# Reshaping a minibinder for a HIRAN domain protein

The target is a HIRAN domain-containing protein from Bacteroidales, and the sequence used here may be just one domain of it. The binding site lies mostly on strands and loops, where hydrophobic side chains mingle with polar and charged ones.

Target sequence: MGSTGSGNFSDYKNFSKARKGVTGSEDSIDKCALAFSTLVEDVDACDFYIKNGKLPTVGDIVSVEFNVRLIVTAEDGTIIGYLPTEYNYLRNCIAKGFTYFGRVSVVGTTPINTVVVDIIPNDAYV

The starting binder has 65 residues and meets the site with two helices and the loop between them.

Starting binder: QNEARRRYLRRLLRFFQRMYRRLERGEIQFQPGDASGSMDNTADWLEFLRRVIARLERKLRELEQ

This is the structural model for those sequences.
């Protein structure tokens, strides 16, 4: 899944350091290299929950992919849910060659189904 | 078919070892306003990656038998 794309980053990375402190129009590139944690939206309506009848388990490895929307997928590619729209900038990051993997960090069923994921970037710059 | 699987697992192992080193060196920044940008979040990630790496190493040893 997202981990299978990991081979792209092993051989030809330019390890020159990304410059910090730049403001304004380059925020999207800086944001591409940031780790984050977020609630996953619409988990009840996505195939993982519908197929399995339960939420994923804390510690499960996940990936972020773009397929019409930004989706969070389990290792087998099953959609767990969607990223909130504040992460729509990731579309451009993925197009530039960034990949994103992470883990399920919180799962709750009361009062509503809740999934939190922790995501870190894997990019050609590092 | 063990050769293809070994190559895949070695690529994953290298990837997670690299991510572990990046986190250990403080090279991965967390978004502002994320309460998990603290040292605790880094420590949780390092522990998690140690478990993933150990599992991959065990799988590779099993394939080399």
């Amino acid at each position: 899944m997202g981990s299978t794309g990991s081979g792209n980053f092993s051989d030809y990375k330019n390890f020159s350091k990304a410059r910090k402190g730049v403001t304004g129009s380059e925020d999207s590139i800086d944001k591409c290299a940031l780790a984050f944690s977020t609630l996953v939206e619409d988990v009840d309506a996505c195939d993982f929950y519908i197929k399995n009848g339960k939420l994923p388990t804390v510690g499960d490895i996940v990936s972020v992919e773009f397929n019409v929307r930004l989706i969070v997928t389990a290792e087998d590619g099953t959609i767990i849910g969607y990223l909130p729209t504040e992460y729509n900038y990731l579309r451009n990051c993925i197009a530039k060659g960034f990949t994103y993997f992470g883990r399920v960090s919180v799962v709750g069923t009361t009062p509503i189904n809740t999934v939190v994921v922790d995501i870190i970037p894997n990019d050609a710059y590092v | 078919q063990n050769e293809a699987r070994r190559r895949y697992l070695r690529r994953l192992l290298r990837f997670f070892q690299r991510m572990y080193r990046r986190l250990e060196r403080g090279e991965i920044q967390f978004q502002p306003g994320d309460a998990s940008g603290s040292m605790d979040n880094t420590a949780d990630w390092l522990e998690f990656l140690r478990r993933v790496i150990a599992r991959l190493e065990r799988k590779l040893r099993e394939l080399e038998q």

All structures here are computer models, and every binding outcome is a prediction drawn from them. Each step makes substitutions in the reference, the best binder so far, which stays in place unless a variant beats it.

## 1. W45Y

Binder Trp45, in helix 2, rests against target Phe101, Gly102, Arg103, Asp118 and Ile120. Can tyrosine stand in?

The substitution is predicted to be harmful, and the binder has no reliable modeled placement. The smaller ring probably cannot cover this broad patch.

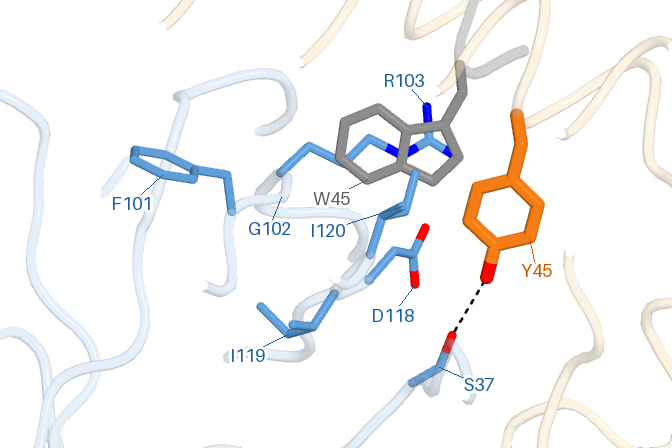
W45Y near target Phe101, Arg103, Asp118 and Ile120, with the old side chain gray, the new one orange and target residues blue. The close-ups each come from a single predicted structure, whose polar contacts are dashed; the text follows the consensus of the predictions, so the two can differ.

## 2. F16W/R18V/F48Q

In helix 1, Phe16 contacts target Phe101 and Arg18 grazes target Val126. In helix 2, Phe48 covers target Gly59, Ile61 and Arg103. What happens when all three change?

Predicted affinity decreases, and again the binder's position is uncertain. Losing the ring at 48 is a plausible cause, though untested alone.

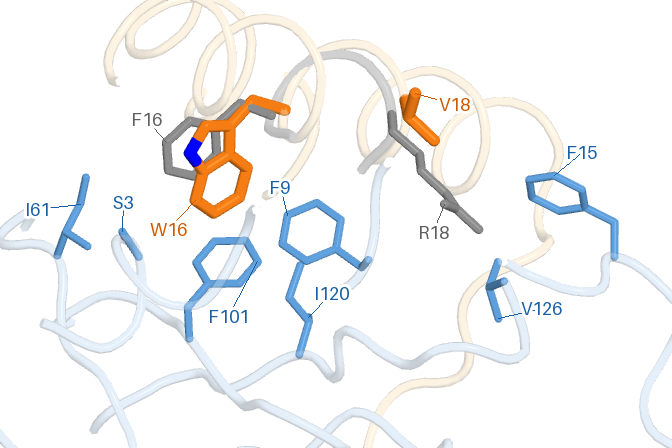
F16W/R18V laid onto the reference pose, near target Ile61, Phe101 and Val126.

## 3. F15L/F48W

Phe15, in helix 1, touches target Phe101 and Asn122, while Phe48 lies over target Gly59, Ile61 and Arg103. What comes of shrinking one and enlarging the other?

The variant outperforms by a wide margin in silico and becomes the reference. Leu15 meets target Phe101 and Val126. Trp48 keeps the old contacts, adds target Gly102 and hydrogen-bonds to the Gly59 backbone. Tryptophan's larger surface and ring NH may explain the gain, though Leu15 could contribute.

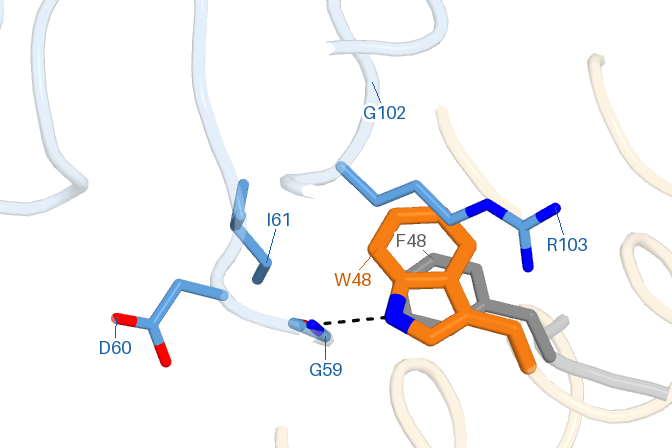
F48W beside target Gly59, Ile61, Gly102 and Arg103.

## 4. L15K/M19N/K59E

Leu15 contacts target Phe101 and Val126, Met19 contacts target Phe101 and Ile120, and Lys59 has no lasting partner. How does a more polar helix 1 fare?

Predicted affinity increases, and all three substitutions carry forward. Lys15 lies against target Phe101 and Asn122, while Asn19 preserves methionine's contacts and adds a hydrogen bond to Asn122. With Glu59 unengaged, the likelier source is a better match to this partly polar edge.

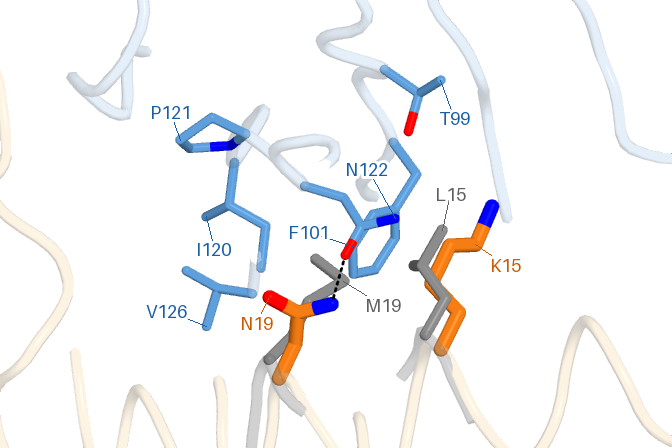
L15K/M19N near target Phe101, Ile120 and Asn122.

## 5. Y8W/F16S/R55S

Tyr8 brushes target Glu75, Phe16 sits against target Ile61 and Phe101, and Arg55 forms a salt bridge with Glu75. Is this trade of side chains favorable?

It is far inferior by the score. Trp8 gains contact with target Glu75, but Ser16 hardly reaches Phe101 and Ser55 loses the salt bridge. Either loss could outweigh the gain.

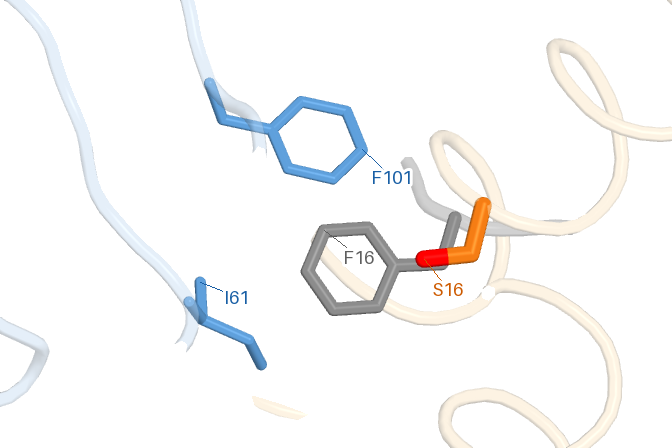
F16S beside target Ile61 and Phe101.

## 6. F30M/D34W

In the binder's loop, Phe30 leans on target Ala35 and Asp34 has no consistent contact. What do methionine and tryptophan offer?

The pair underperforms in silico. Met30 still touches target Ala35 and Trp34 reaches Ser37, so the contacts leave the decline unexplained.

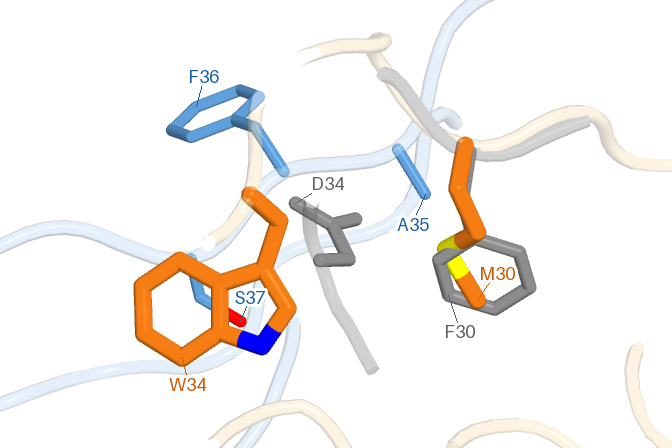
F30M/D34W near target Ala35, Phe36 and Ser37.

## 7. R18Q

Arg18 now hydrogen-bonds to target Asn122 and forms a salt bridge with Asp123. Does the charge matter?

Removing it is predicted to be helpful, and this variant becomes the reference. Gln18 keeps the hydrogen bond and settles against target Val126. Elsewhere, binder Lys15 bonds to target Thr99, Arg5 pairs with target Glu75, and Leu12 meets target Phe101. A shorter, neutral side chain may let the whole helix seat better.

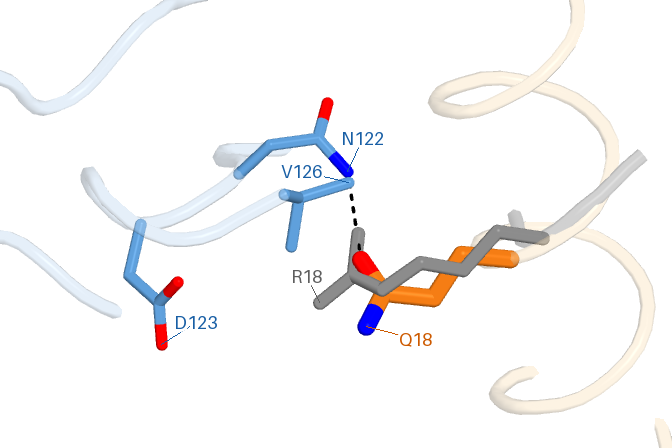
R18Q near target Asn122, Asp123 and Val126.

## 8. N19D/F30Y/V52L

Asn19 touches target Ile120 and bonds to Asn122, Phe30 meets target Ala35, and Val52 meets target Ile61. How much do three conservative substitutions matter?

Predicted affinity decreases sharply. Tyr30 and Leu52 retain their partners, but Asp19 loses target Ile120, and Lys15 loses its bond to the target Val126 backbone. A carboxylate may be poorly suited beside the hydrophobic Ile120.

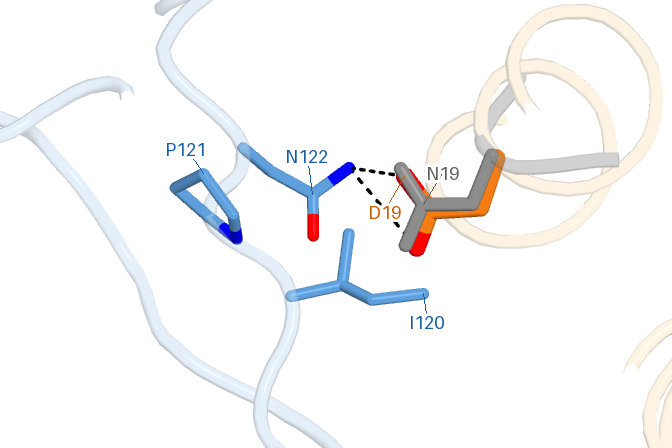
N19D near target Ile120, Pro121 and Asn122.

## 9. Q29A/G33D

Loop residue Gln29 makes a backbone-to-backbone hydrogen bond with target Ala35, while Gly33 has no regular partner. Will the loop respond to new side chains?

The pair is predicted to be harmless, with no real gain, so the reference stays. Ala29 keeps the bond, which needs only main-chain atoms, and Asp33 merely skims target Ser37.

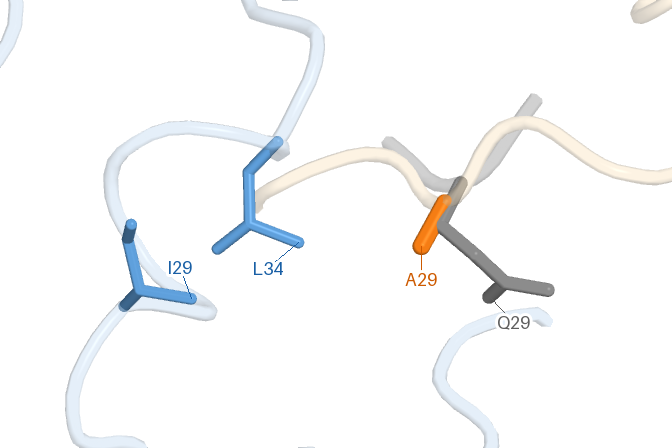
Q29A near target Ile29 and Leu34.

## 10. K15F/F30A

Lys15 lies along target Thr99, Phe101 and Asn122, hydrogen-bonding to Thr99 and the Val126 backbone. Phe30 touches target Ala35. What if 15 gains a ring and 30 loses one?

The variant underperforms badly in silico. Phe15 makes hydrophobic contacts but cannot supply lysine's hydrogen bonds. Ala30 still meets target Ala35, yet binder Leu23 and Ile28 leave target Ile120, suggesting a wider shift.

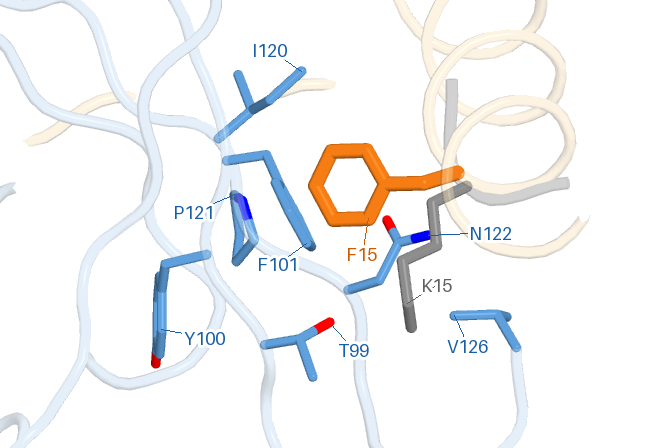
K15F among target Thr99, Phe101, Ile120, Asn122 and Val126.

## 11. K15R/I28L/Q31M

Lys15 bonds to target Thr99 and Val126, and Ile28 touches target Ile120. Gln31 lies on target Leu34 and Phe36, bonding to Tyr89 and the Ala35 backbone. Can similar shapes do these jobs?

The combination is inferior by the score. Leu28 keeps target Ile120, but Arg15 loses the Val126 bond and Met31 touches Tyr89 without bonding. Lysine's compact amine may fit its partners better than arginine's broad tip.

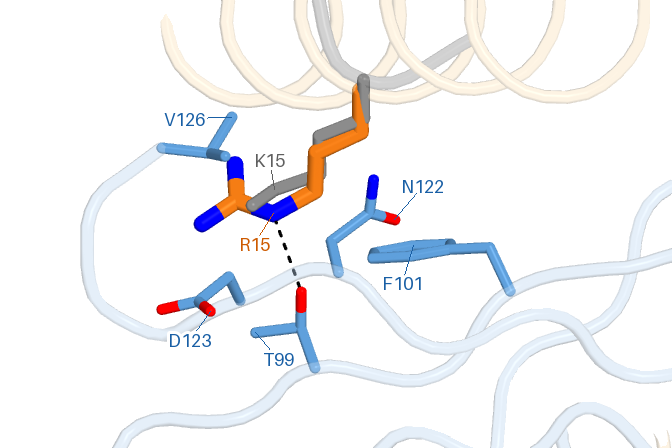
K15R near target Thr99, Phe101, Asn122 and Val126.

## 12. Q18G/F30L

Gln18 engages target Asn122 and Val126, and Phe30 rests on target Ala35. Are smaller residues enough?

Predicted affinity falls. Leu30 maintains its contact, whereas Gly18 loses both partners. Glycine also tends to destabilize helices, making it a reasonable suspect.

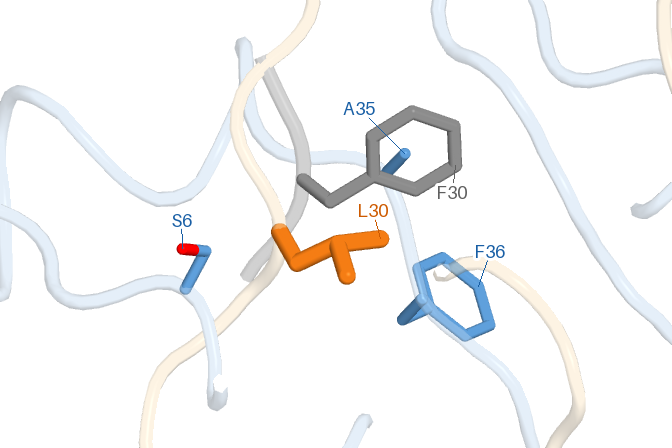
F30L beside target Ala35 and Phe36.

## 13. R5Y/N19L

Arg5 forms a salt bridge with target Glu75, and Asn19 touches target Ile120 while bonding to Asn122. What do more hydrophobic replacements bring?

They are predicted to be very harmful. Tyr5 finds no stable partner, Leu19 touches target Asn122 without a hydrogen bond, and Lys15 loses its bonds too. The polar contacts along helix 1 may depend on one another.

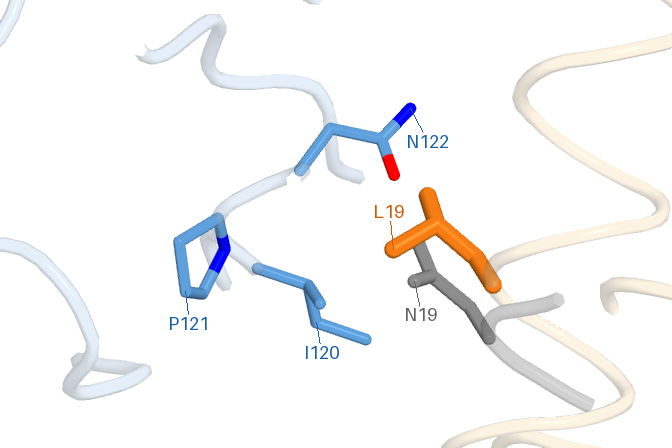
N19L near target Ile120, Pro121 and Asn122.

## 14. Q18R/Q31R/D44L

Gln18 contacts target Asn122 and Val126, Gln31 contacts target Leu34, Ala35, Phe36 and Tyr89, and Asp44 grazes target Arg103. How does extra positive charge play out?

The variant underperforms in silico. Arg18 pairs with target Asp123 and Arg31 with target Glu86, while Leu44 remains marginal. However, the Arg5, Leu12 and Lys15 contacts gained in step 7 disappear, so restoring Arg18 probably contributes.

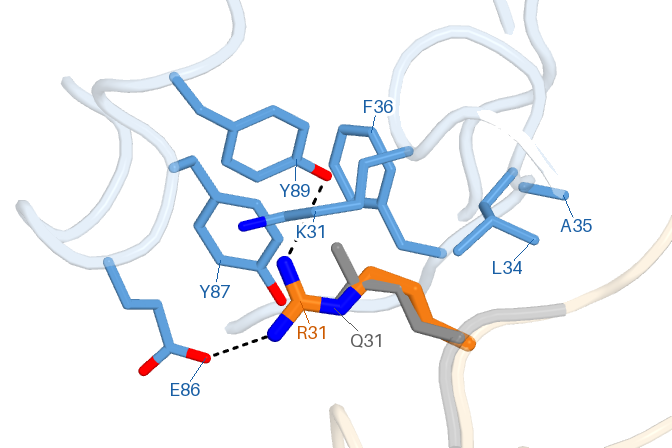
Q31R near target Leu34, Phe36, Glu86, Tyr87 and Tyr89.

## 15. Q31E

Gln31 rests on target Leu34 and Phe36 and bonds to Ala35 and Tyr89. What does a negative charge do here?

Predicted affinity is essentially unchanged, and Gln31 stays. Glu31 keeps the packing and the backbone bond, exchanging target Tyr89 for Tyr87. Its similar shape apparently makes this an even trade.

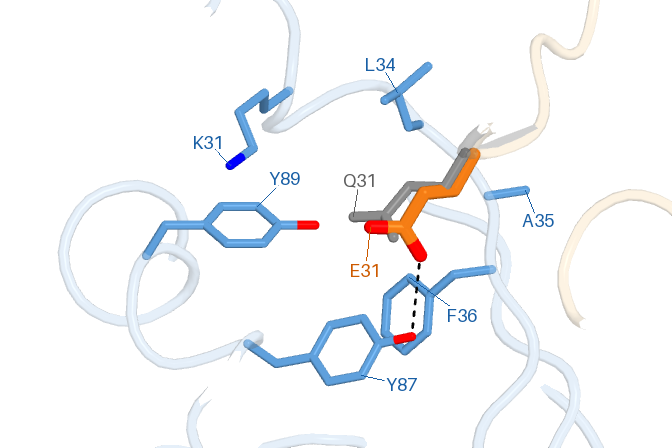
Q31E near target Leu34, Phe36, Tyr87 and Tyr89.

## 16. Q31A/S36R/D44S

Gln31 reaches target Leu34, Phe36 and Tyr89 with its side chain, Ser36 has no steady partner, and Asp44 skims target Arg103. What follows from replacing them together?

The result is about level by the score and is not adopted. Ala31 retains only the backbone bond to target Ala35, Arg36 stays unengaged, and Ser44 hydrogen-bonds to target Arg103. Either the side chain at 31 matters little or Ser44 compensates.

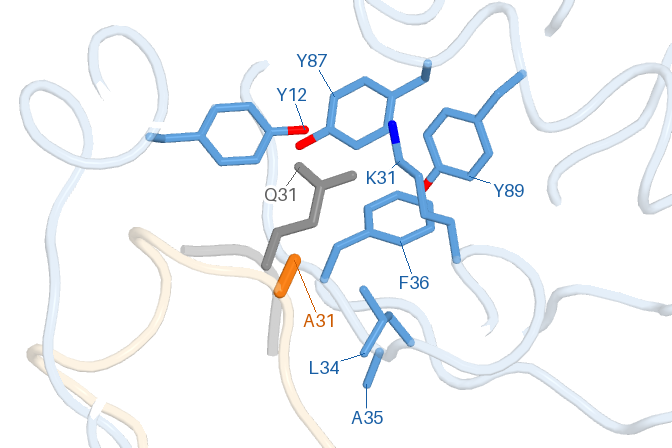
Q31A near target Leu34, Ala35, Phe36 and Tyr89.

## 17. L12N/N19D/Q31G

Leu12 contacts target Phe101, Asn19 contacts target Ile120 and Asn122, and Gln31 lies against target Leu34 and Phe36. Can the interface absorb these three substitutions?

Predicted affinity drops steeply. Asn12 scarcely touches target Phe101, and Gly31 keeps only its backbone bond. As in step 8, Asp19 loses target Ile120 and Lys15 loses the Val126 bond, strengthening the suspicion against aspartate.

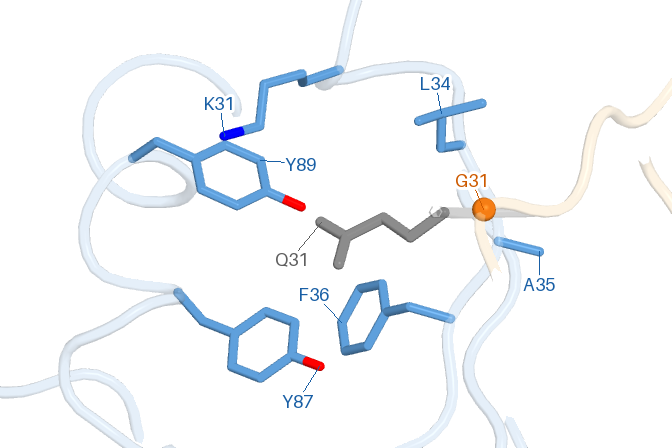
Q31G near target Leu34, Ala35, Phe36 and Tyr89.

## 18. Q29A

Gln29 holds target Ala35 through its backbone. What does alanine do on its own?

It is predicted to be harmless but no better, so the reference stands. The backbone bond survives, suggesting that this side chain is dispensable.

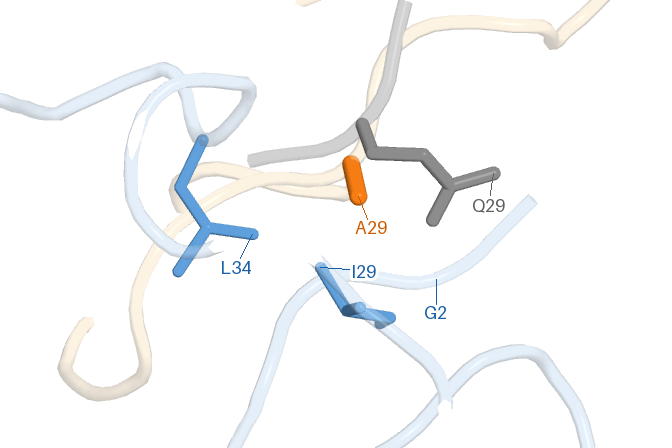
Q29A near target Gly2, Ile29 and Leu34.

## 19. K15F/G33D/N41M

Lys15 bonds to target Thr99 and Val126, while Gly33 and Asn41 lack consistent contacts. How does phenylalanine fare in this company?

The variant is far inferior by the score. Asp33 and Met41 remain unengaged. Phe15 spreads across target residues from Thr99 to Phe101 and Ile120 to Asn122, but makes no hydrogen bonds. Binder Leu23 and Ile28 again leave target Ile120, pointing to Phe15 as the likely disruption.

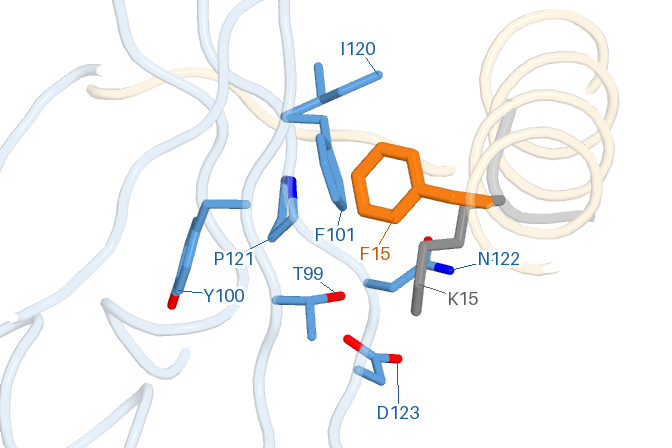
K15F among target Thr99, Tyr100, Phe101, Ile120 and Asn122.

## What this target wants

The best design comes from step 7. It differs from the start by F15K/R18Q/M19N/F48W/K59E and far outperforms it in silico, with a confidently modeled interface.

Final binder: QNEARRRYLRRLLRKFQQNYRRLERGEIQFQPGDASGSMDNTADWLEWLRRVIARLERELRELEQ

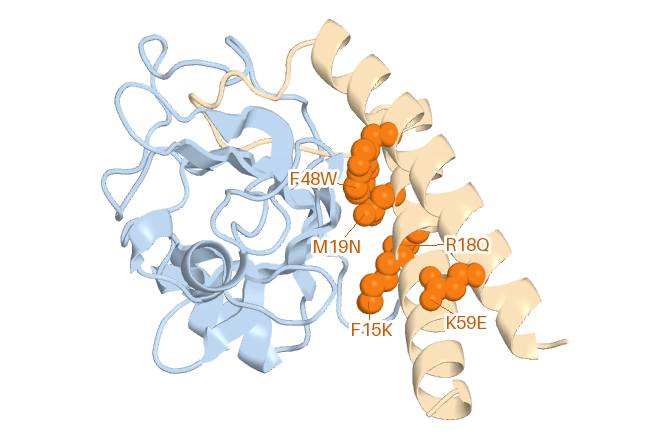
The final complex, with the target pale blue, the binder pale orange and side chains that differ from the start as orange spheres.

The predictions favor large aromatic side chains on helix 2: Trp45 over target Arg103, Asp118 and Ile120, and Trp48 over target Gly59 and Ile61. Hydrophobic Leu12 and Phe16 cover target Phe101, while Leu23 and Ile28 cover target Ile120.

Toward target Thr99, Asn122 and Val126, the models prefer polar residues that also pack, namely Lys15, Gln18 and Asn19. Binder Arg5 and Arg55 complement target Glu75. Glu59 ends up near that same negative charge and has no demonstrated benefit of its own.

The loop holds target Ala35 through backbone bonds, leaving some side-chain freedom at 29 and 31. Every variant replacing Phe30 fares worse, though always alongside other substitutions.

The predictions argue most directly against tyrosine at 45 and arginine at 18. Evidence from combinations also discourages phenylalanine at 15, aspartate or leucine at 19, and serine at 16. Throughout, added contacts tend not to pay when the hydrogen bonds along helix 1 are lost.